# Designing an antibody against a Natronoarchaeum protein

The target is a halobacterial output domain-containing protein from Natronoarchaeum.

Target sequence, possibly a single domain: MSSTALSDESARTVAEKVVDAISDAEGEAATELTPPLYDAIDPEALDAVTESMNSEGTIAFEYCGHEVRVDGDGEISIDG

Starting antibody Fv, numbered sequentially along each chain: VH: EVQLVQSGAEVKKPGESLKISCKGSGYSFTYYLIGWVRQMPGKGLEWMGIILPDDSLIRYSPSFQGQVTISADKSISTAYLQWSSLKASDTAMYYCARINVFINSIKFWGQGTLVTVSS VL: DIQMTQSPSSLSASVGDRVTITCRASQSYGNRLNWYQQKPGKAPKLLIYAASSLQSGVPSRFSGSGSGTDFTLTISSLQPEDFATYYCQQGSFSSGTFGQGTKVEVK

Structure prediction before any mutation:
Amino acid sequence: MSSTALSDESARTVAEKVVDAISDAEGEAATELTPPLYDAIDPEALDAVTESMNSEGTIAFEYCGHEVRVDGDGEISIDG
Amino acid sequence: EVQLVQSGAEVKKPGESLKISCKGSGYSFTYYLIGWVRQMPGKGLEWMGIILPDDSLIRYSPSFQGQVTISADKSISTAYLQWSSLKASDTAMYYCARINVFINSIKFWGQGTLVTVSS
Amino acid sequence: DIQMTQSPSSLSASVGDRVTITCRASQSYGNRLNWYQQKPGKAPKLLIYAASSLQSGVPSRFSGSGSGTDFTLTISSLQPEDFATYYCQQGSFSSGTFGQGTKVEVK
């Protein structure tokens, strides 16, 4: 079966992608992060900003001691 | 270190224009939302609006839509708040702030710019 | 639109007292509630984010609690530098999100 997981990933919100990236970087499940992501995040604000950005734009923020960057294409990097 | 440094206090008359500034340093200026907050004498804090300084996003609180202009000059890492015609009721302290969009919190604030509008 | 109501509007306290300030939201936006301290002539300072998370560099005598629509800031043993005005904040940047403030004064 080809990796139609790409279609599942493209359906994920930017906020969900950020949660996954931080969980991977920390080596911890999202529910174990501090503060718990599902209680702390403002996904509407992050999604609204990324939808407005051109493809070369970047929005950044701190979370769990990392600097998280999201570009206009929804690509995420962690500079931790 | 992250710093937001605002322009100095202003004393103006009604009807005059004004543009105050907020210079960011110690970080990638265009990557972070800058917000403006008003505090009228003896009153609480009020959101005015936000900008992502690459000009991809500008959003105003409904109370301030059409009352002020928020802008930025990314070449000098500076955000602006501007009035075309000041009123006495614009007398207030104005803060700029760097916003964490993910958790909707404000760790970094400018020192404030006092604007006094009187005859 | 969230309305944030703080109680009390002001209080008088002595050094060493336990101080409790409450914030009530008109509707729940999860636990994205922040607390700020402001001294006269100074910018606000973030104390607590996400209802209960202590901002780095803030003394451990400050704590936050609550969920849904009812939130509390506690100062376990008031210090001289804690006389200030405290604000809660929640919601989006477009809807006016700060409480009206609670002034903590010297008794």

All structures and outcomes here are computed predictions, untested by experiment.

## The central heavy loop and its surroundings

What happens with heavy Ser56 to Arg, heavy Phe102 to Asn, light Arg32 to Lys and light Ala50 to Gly? Heavy Phe102 sits among the target's Val18, Ile41, Leu46, Phe61 and Tyr63.

The candidate comes out behind in the prediction, so the starting design remains the current lead. Heavy Asn102 reaches only target Ala40 and Ile41, and heavy Arg56 finds no steady partner. A small polar side chain probably suits this hydrophobic pocket poorly.

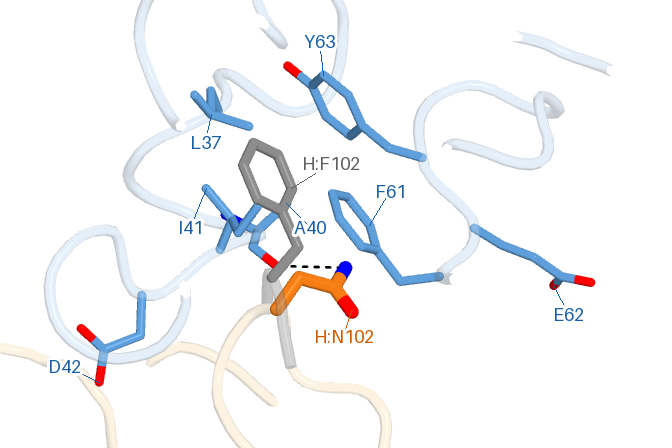
Heavy Phe102 to Asn near target Ile41, Phe61 and Tyr63, with the old side chain gray, the new orange and the target blue. Dashes in these pictures mark polar contacts in a single prediction; the description keeps to bonds found in a majority of the models.

What about heavy Tyr31 to Phe with heavy Leu57 to Phe? The tyrosine lies against target Thr58, Ala60 and Arg69, and the leucine touches target Val49.

Computed binding goes up, and both mutations are kept. Heavy Phe31 preserves the tyrosine's contacts, while heavy Phe57 spreads over the target's helical Ala48, Val49 and Ser52. That wider coverage may explain the gain, though neither mutation is tested alone.

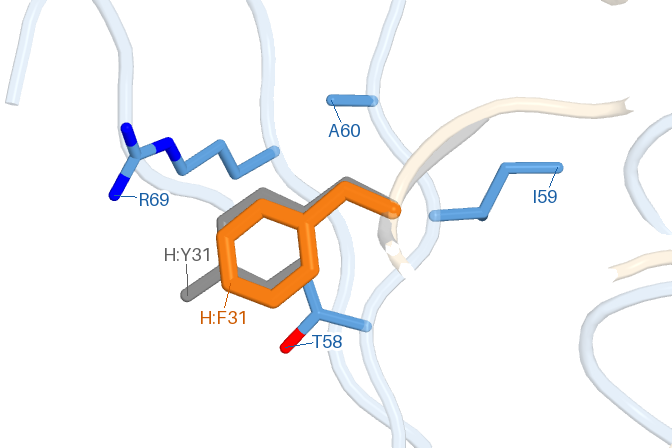
Heavy Tyr31 to Phe beside target Thr58, Ala60 and Arg69.

How do heavy Asn100 to Gln, heavy Phe102 to Tyr, light Ala50 to Val and light Gly91 to Thr fare? Heavy Asn100 hydrogen-bonds to the target's Glu62 backbone, and heavy Phe102 fills the pocket.

They bring a large predicted loss. Heavy Gln100 loses that bond, and heavy Tyr102 bonds there instead, leaving target Val18, Ile22 and Leu46. Its hydroxyl is probably hard to bury among hydrophobic residues.

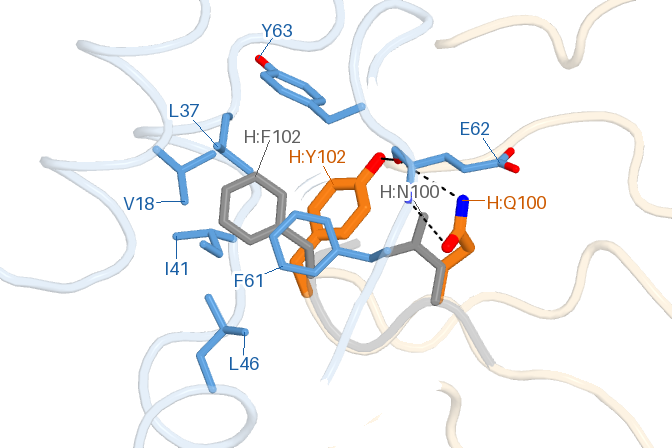
Heavy Phe102 to Tyr and Asn100 to Gln near target Ile41, Phe61 and Glu62.

What follows from heavy Phe31 to Asn, heavy Ile103 to Ser, light Asn31 to Tyr and light Ser92 to Pro? The first three touch target Arg69, Tyr63 and Asp39, respectively.

The predicted effect is negative. The contacts with target Arg69 and Tyr63 at those positions disappear, and light Tyr31 touches target Asp39 without the former backbone hydrogen bond. The smaller heavy side chains likely cover too little surface.

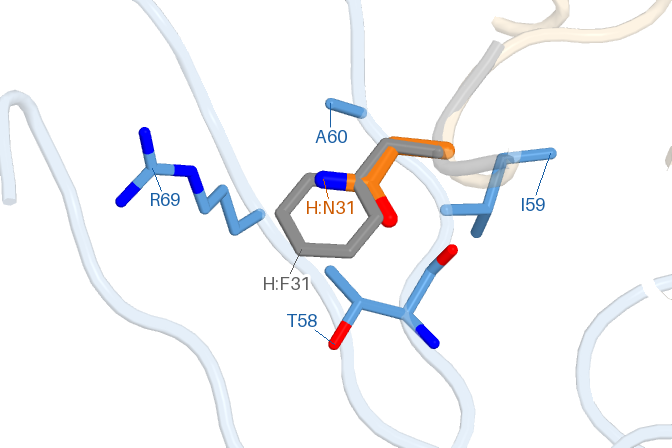
Heavy Phe31 to Asn with target Thr58, Ala60 and Arg69.

Where do heavy Leu52 to Glu, Asn100 to Val, Phe102 to Val and Ile103 to Gln leave the design? The original residues meet the target's Met53, Glu62, pocket and Tyr63, respectively.

This candidate is far inferior by the score. It cannot be placed reliably on the target, so its contacts are unknown. Losing hydrophobic bulk and a hydrogen-bonding side chain together is a plausible cause.

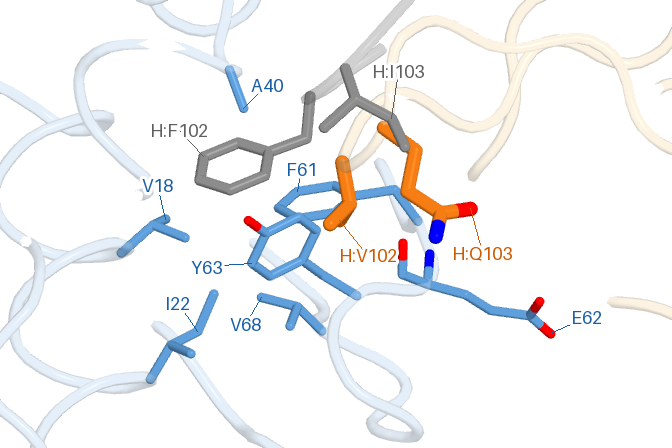
Heavy Phe102 to Val and Ile103 to Gln, overlaid on the current lead's pose near target Val18, Phe61 and Tyr63.

## The target's strands and neighboring helix

What comes of heavy Tyr32 to Phe, heavy Leu52 to Lys, heavy Ser56 to Glu and light Phe93 to Tyr? Heavy Tyr32 hydrogen-bonds to target Glu67, light Phe93's backbone bonds to target Asp42, and heavy Leu52 touches target Met53.

Computed binding goes down sharply. Both bonds vanish, although heavy Lys52 gains one to the target's Thr58 backbone. Placing a charge against target Met53 and Ile59 may be costly.

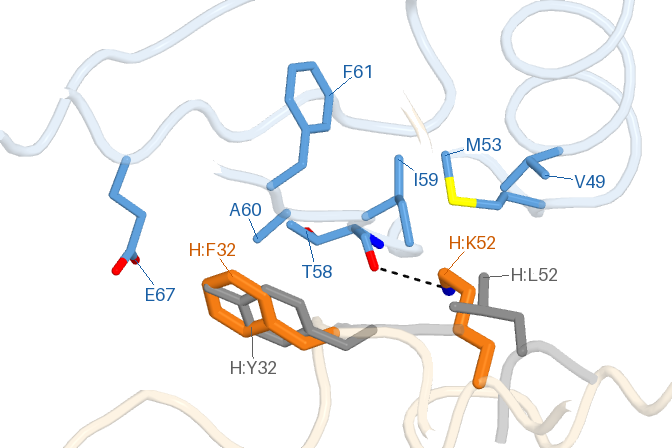
Heavy Leu52 to Lys and Tyr32 to Phe near target Met53, Ile59 and Glu67.

And heavy Phe31 to Thr with heavy Arg98 to Asn? The ring covers target Thr58, Ala60 and Arg69, while the arginine forms a salt bridge with target Glu62.

The result is a predicted loss. Heavy Thr31 keeps the backbone bond to target Ala60 but rests only against Thr58, and the salt bridge is gone. Either change could be responsible.

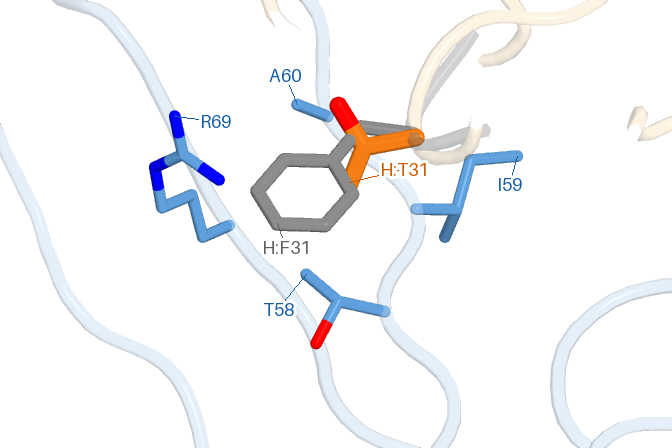
Heavy Phe31 to Thr beside target Thr58, Ala60 and Arg69.

How does the design respond to heavy Phe57 to Asn plus light Arg32 to Phe, Ala50 to Glu and Ser53 to Arg? Heavy Phe57 covers the helix, and light Arg32 hydrogen-bonds to the target's Ile41 backbone.

It comes out behind in the prediction. Heavy Asn57 bonds to target Ser52 but leaves Ala48 and Val49, and light Phe32 cannot make the arginine's bond. The new polar contacts apparently do not compensate.

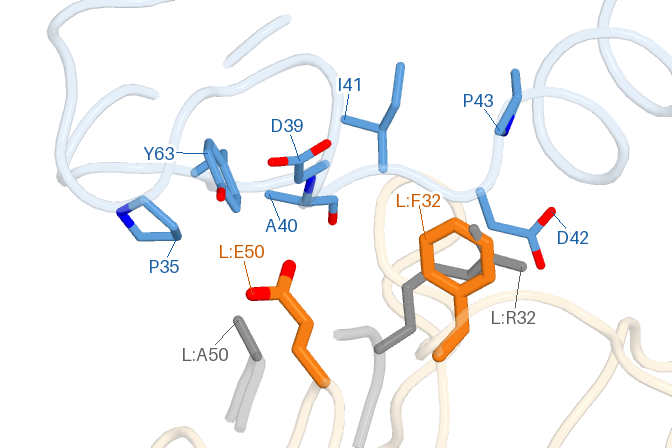
Light Arg32 to Phe and Ala50 to Glu near target Pro35, Ala40 and Ile41.

## The hydrophobic pocket and its flanks

What do heavy Leu52 to Phe, heavy Phe102 to Leu, light Tyr29 to Ile and light Phe93 to Leu do? Heavy Leu52 touches only target Met53, while heavy Phe102 reaches deep into the pocket.

The candidate is superior by the score and becomes the current lead. Heavy Phe52 spans target Val49, Met53 and Ile59. Heavy Leu102 reaches less far but retains target Ile41, Phe61, Tyr63 and the backbone bond to Asp42. Leucine seems sufficient there, and the gain may come from heavy Phe52.

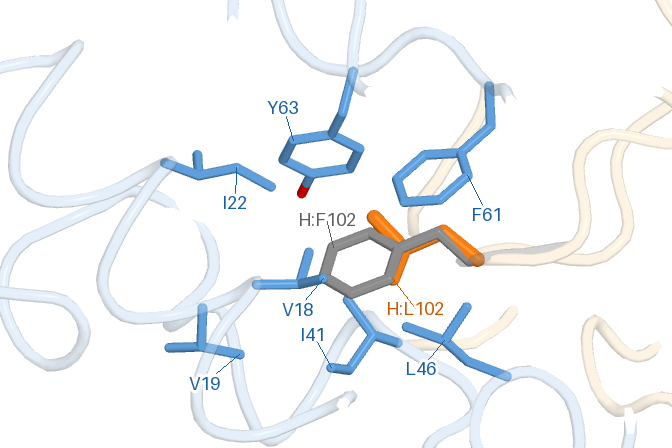
Heavy Phe102 to Leu among target Val18, Ile41, Phe61 and Tyr63.

What if heavy Leu33 to Pro joins light Tyr49 to Leu, Ser53 to Arg and Ser92 to His? Heavy Leu33 touches target Ile59, and light Tyr49, in the framework, touches target Tyr63.

The predicted effect is strongly negative. No dependable arrangement of the complex emerges, so contacts cannot explain it. Proline might distort the first heavy loop.

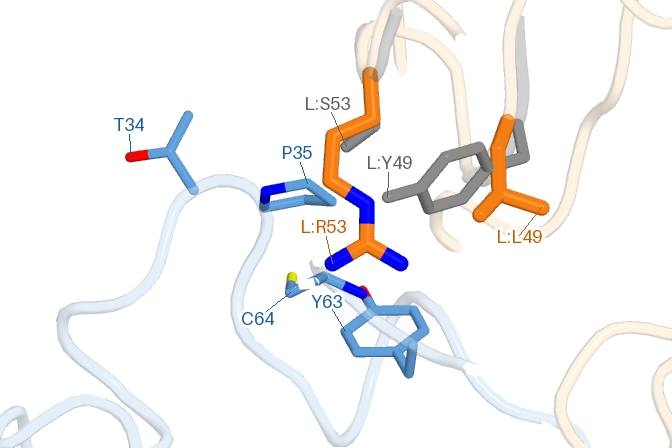
Light Ser53 to Arg and Tyr49 to Leu, overlaid on the current lead's pose near target Pro35 and Tyr63.

How do heavy Phe31 to Asp, Phe52 to Leu, Leu102 to Phe and Ile103 to Leu compare? The two rings cover the target's strands and helix, and the other two residues both touch target Ile41 and Tyr63.

Computed binding goes down. Heavy Asp31 gains a salt bridge to target Arg69 but covers less, and heavy Leu52 retreats to target Met53. Heavy Phe102 reaches deeper without the backbone bond to target Asp42. These losses probably outweigh the additions.

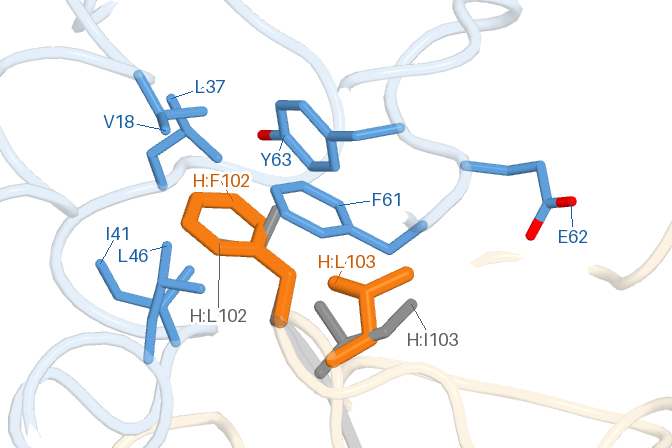
Heavy Leu102 to Phe and Ile103 to Leu near target Val18, Ile41 and Tyr63.

What is the effect of heavy Phe52 to Tyr with heavy Val101 to Ile? Both touch target Ile59, and the valine also meets target Ala45, Leu46 and Phe61.

A large predicted loss follows. Heavy Tyr52 adds a bond to the target's Thr58 backbone, heavy Ile101 trades target Ile59 for Val49, and heavy Ile103 leaves target Ile41 and Tyr63. Even small additions may displace this closely fitted loop.

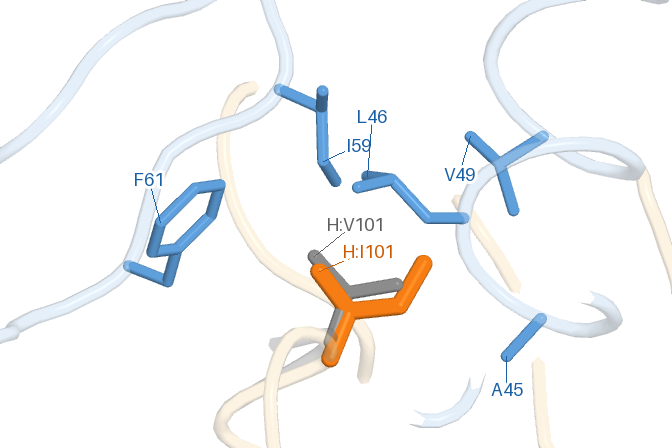
Heavy Val101 to Ile among target Leu46, Val49, Ile59 and Phe61.

What about heavy Phe31 to Val with light Tyr49 to Met? These rings reach target Arg69 and Tyr63, respectively.

The pair comes out far behind in the prediction. Heavy Val31 stays on the strand but loses target Arg69, and light Met49 shifts to target Pro35. Heavy Ile103 also leaves target Tyr63, suggesting that the rings help seat the wider interface.

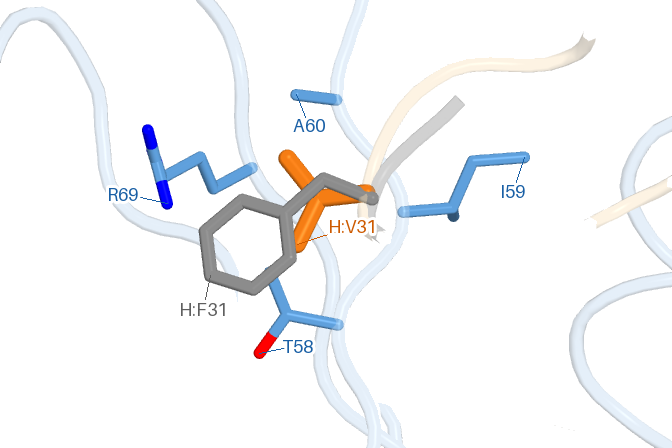
Heavy Phe31 to Val beside target Thr58, Ile59, Ala60 and Arg69.

What results from heavy Phe57 to Val, heavy Leu102 to Gly, light Asn31 to Asp and light Ser94 to Pro? The heavy residues occupy the helix surface and pocket, and light Asn31 touches target Pro35 and Asp39.

By the score, this candidate is far inferior. Heavy Val57 has no lasting contact, heavy Gly102 only grazes the pocket's edge, and light Asp31 puts a negative charge beside target Asp39. Lost hydrophobic contact and repulsion likely both contribute.

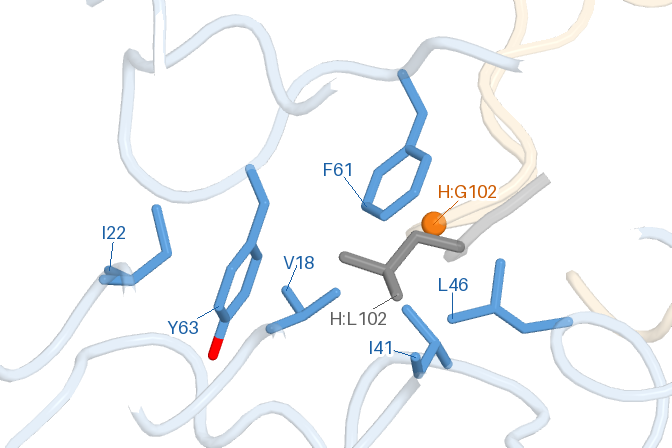
Heavy Leu102 to Gly with target Ile41, Leu46, Phe61 and Tyr63.

## The second heavy loop and the light loops

How does heavy Phe52 to Trp fare with light Ser92 to Asn? The phenylalanine covers target Val49, Met53 and Ile59, while the serine just brushes target Asp42.

Computed binding goes down steeply. Heavy Trp52 keeps the same partners and light Asn92 rests against target Asp42, but heavy Val101 loses target Ile59 and heavy Ile103 loses target Ile41. The larger ring may crowd the central loop.

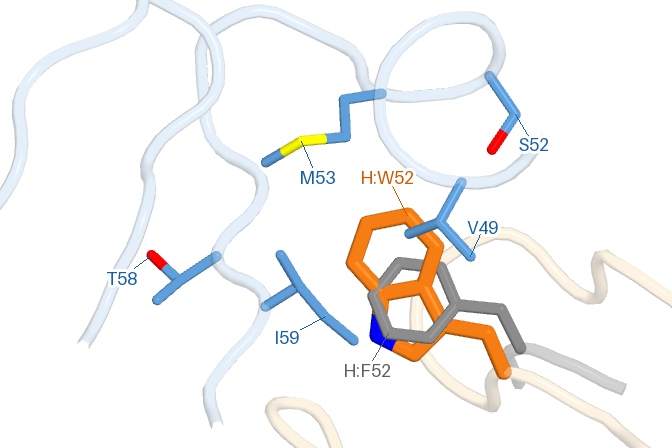
Heavy Phe52 to Trp near target Val49, Met53 and Ile59.

What happens with heavy Asp55 to Asn plus light Asn31 to Tyr, Ser53 to Thr and Ser92 to Lys? Heavy Asp55 hydrogen-bonds to target Ser52, and light Asn31 meets target Pro35 and Asp39.

This is a predicted gain, and all four mutations are kept. Heavy Asn55 bonds to both the side chain and backbone of target Ser52. Light Tyr31 extends over target Pro36 and Ala40, keeping its backbone bond to Asp39, and light Lys92 brings a positive charge to target Asp42. Each may help, but light Tyr31 also appears in an earlier predicted loss, so context probably matters.

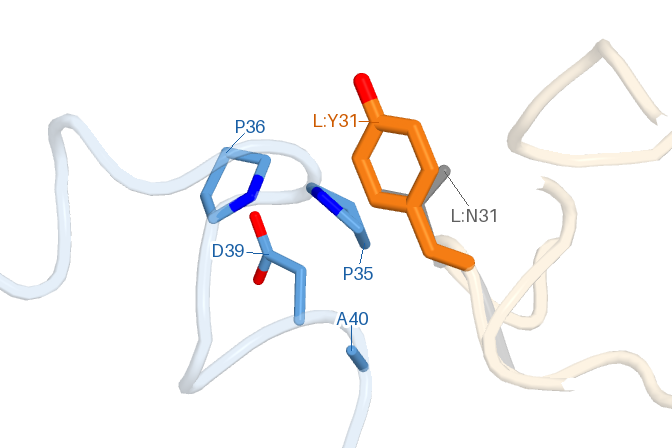
Light Asn31 to Tyr beside target Pro35, Pro36, Asp39 and Ala40.

## The whole interface

That candidate is the best overall, far ahead of the start in the prediction. It carries heavy Phe31, Phe52, Asn55, Phe57 and Leu102, with light Ile29, Tyr31, Thr53, Lys92 and Leu93.

Final sequence: VH: EVQLVQSGAEVKKPGESLKISCKGSGYSFTFYLIGWVRQMPGKGLEWMGIIFPDNSFIRYSPSFQGQVTISADKSISTAYLQWSSLKASDTAMYYCARINVLINSIKFWGQGTLVTVSS VL: DIQMTQSPSSLSASVGDRVTITCRASQSIGYRLNWYQQKPGKAPKLLIYAASTLQSGVPSRFSGSGSGTDFTLTISSLQPEDFATYYCQQGKLSSGTFGQGTKVEVK

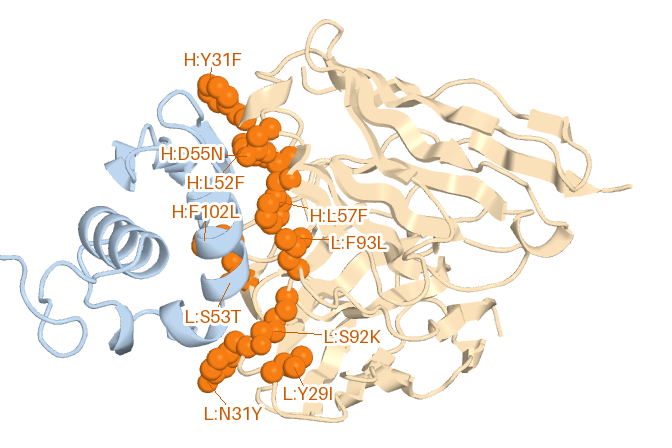
The final complex, with the target pale blue, the binder pale orange and side chains that differ from the start as orange spheres.

Because the mutations come in groups, preferences at single positions are inferences. The predictions favor a hydrophobic center: heavy Val101 and Ile103 flanking Leu or Phe at heavy 102, against target Ile41, Phe61 and Tyr63. They favor Phe at heavy 31 on the target's strands, and at heavy 52 and 57 around target Val49.

At the edges, they favor hydrogen bonds to the target's backbone from heavy Asn55, heavy Asn100 and light Arg32, along with tyrosines at light 31 and 49 and possibly lysine at light 92.

They disfavor polar or very small residues at heavy 102, nonaromatic replacements for heavy Phe31 and Phe57, charge or anything larger than Phe at heavy 52, and a negative charge facing target Asp39.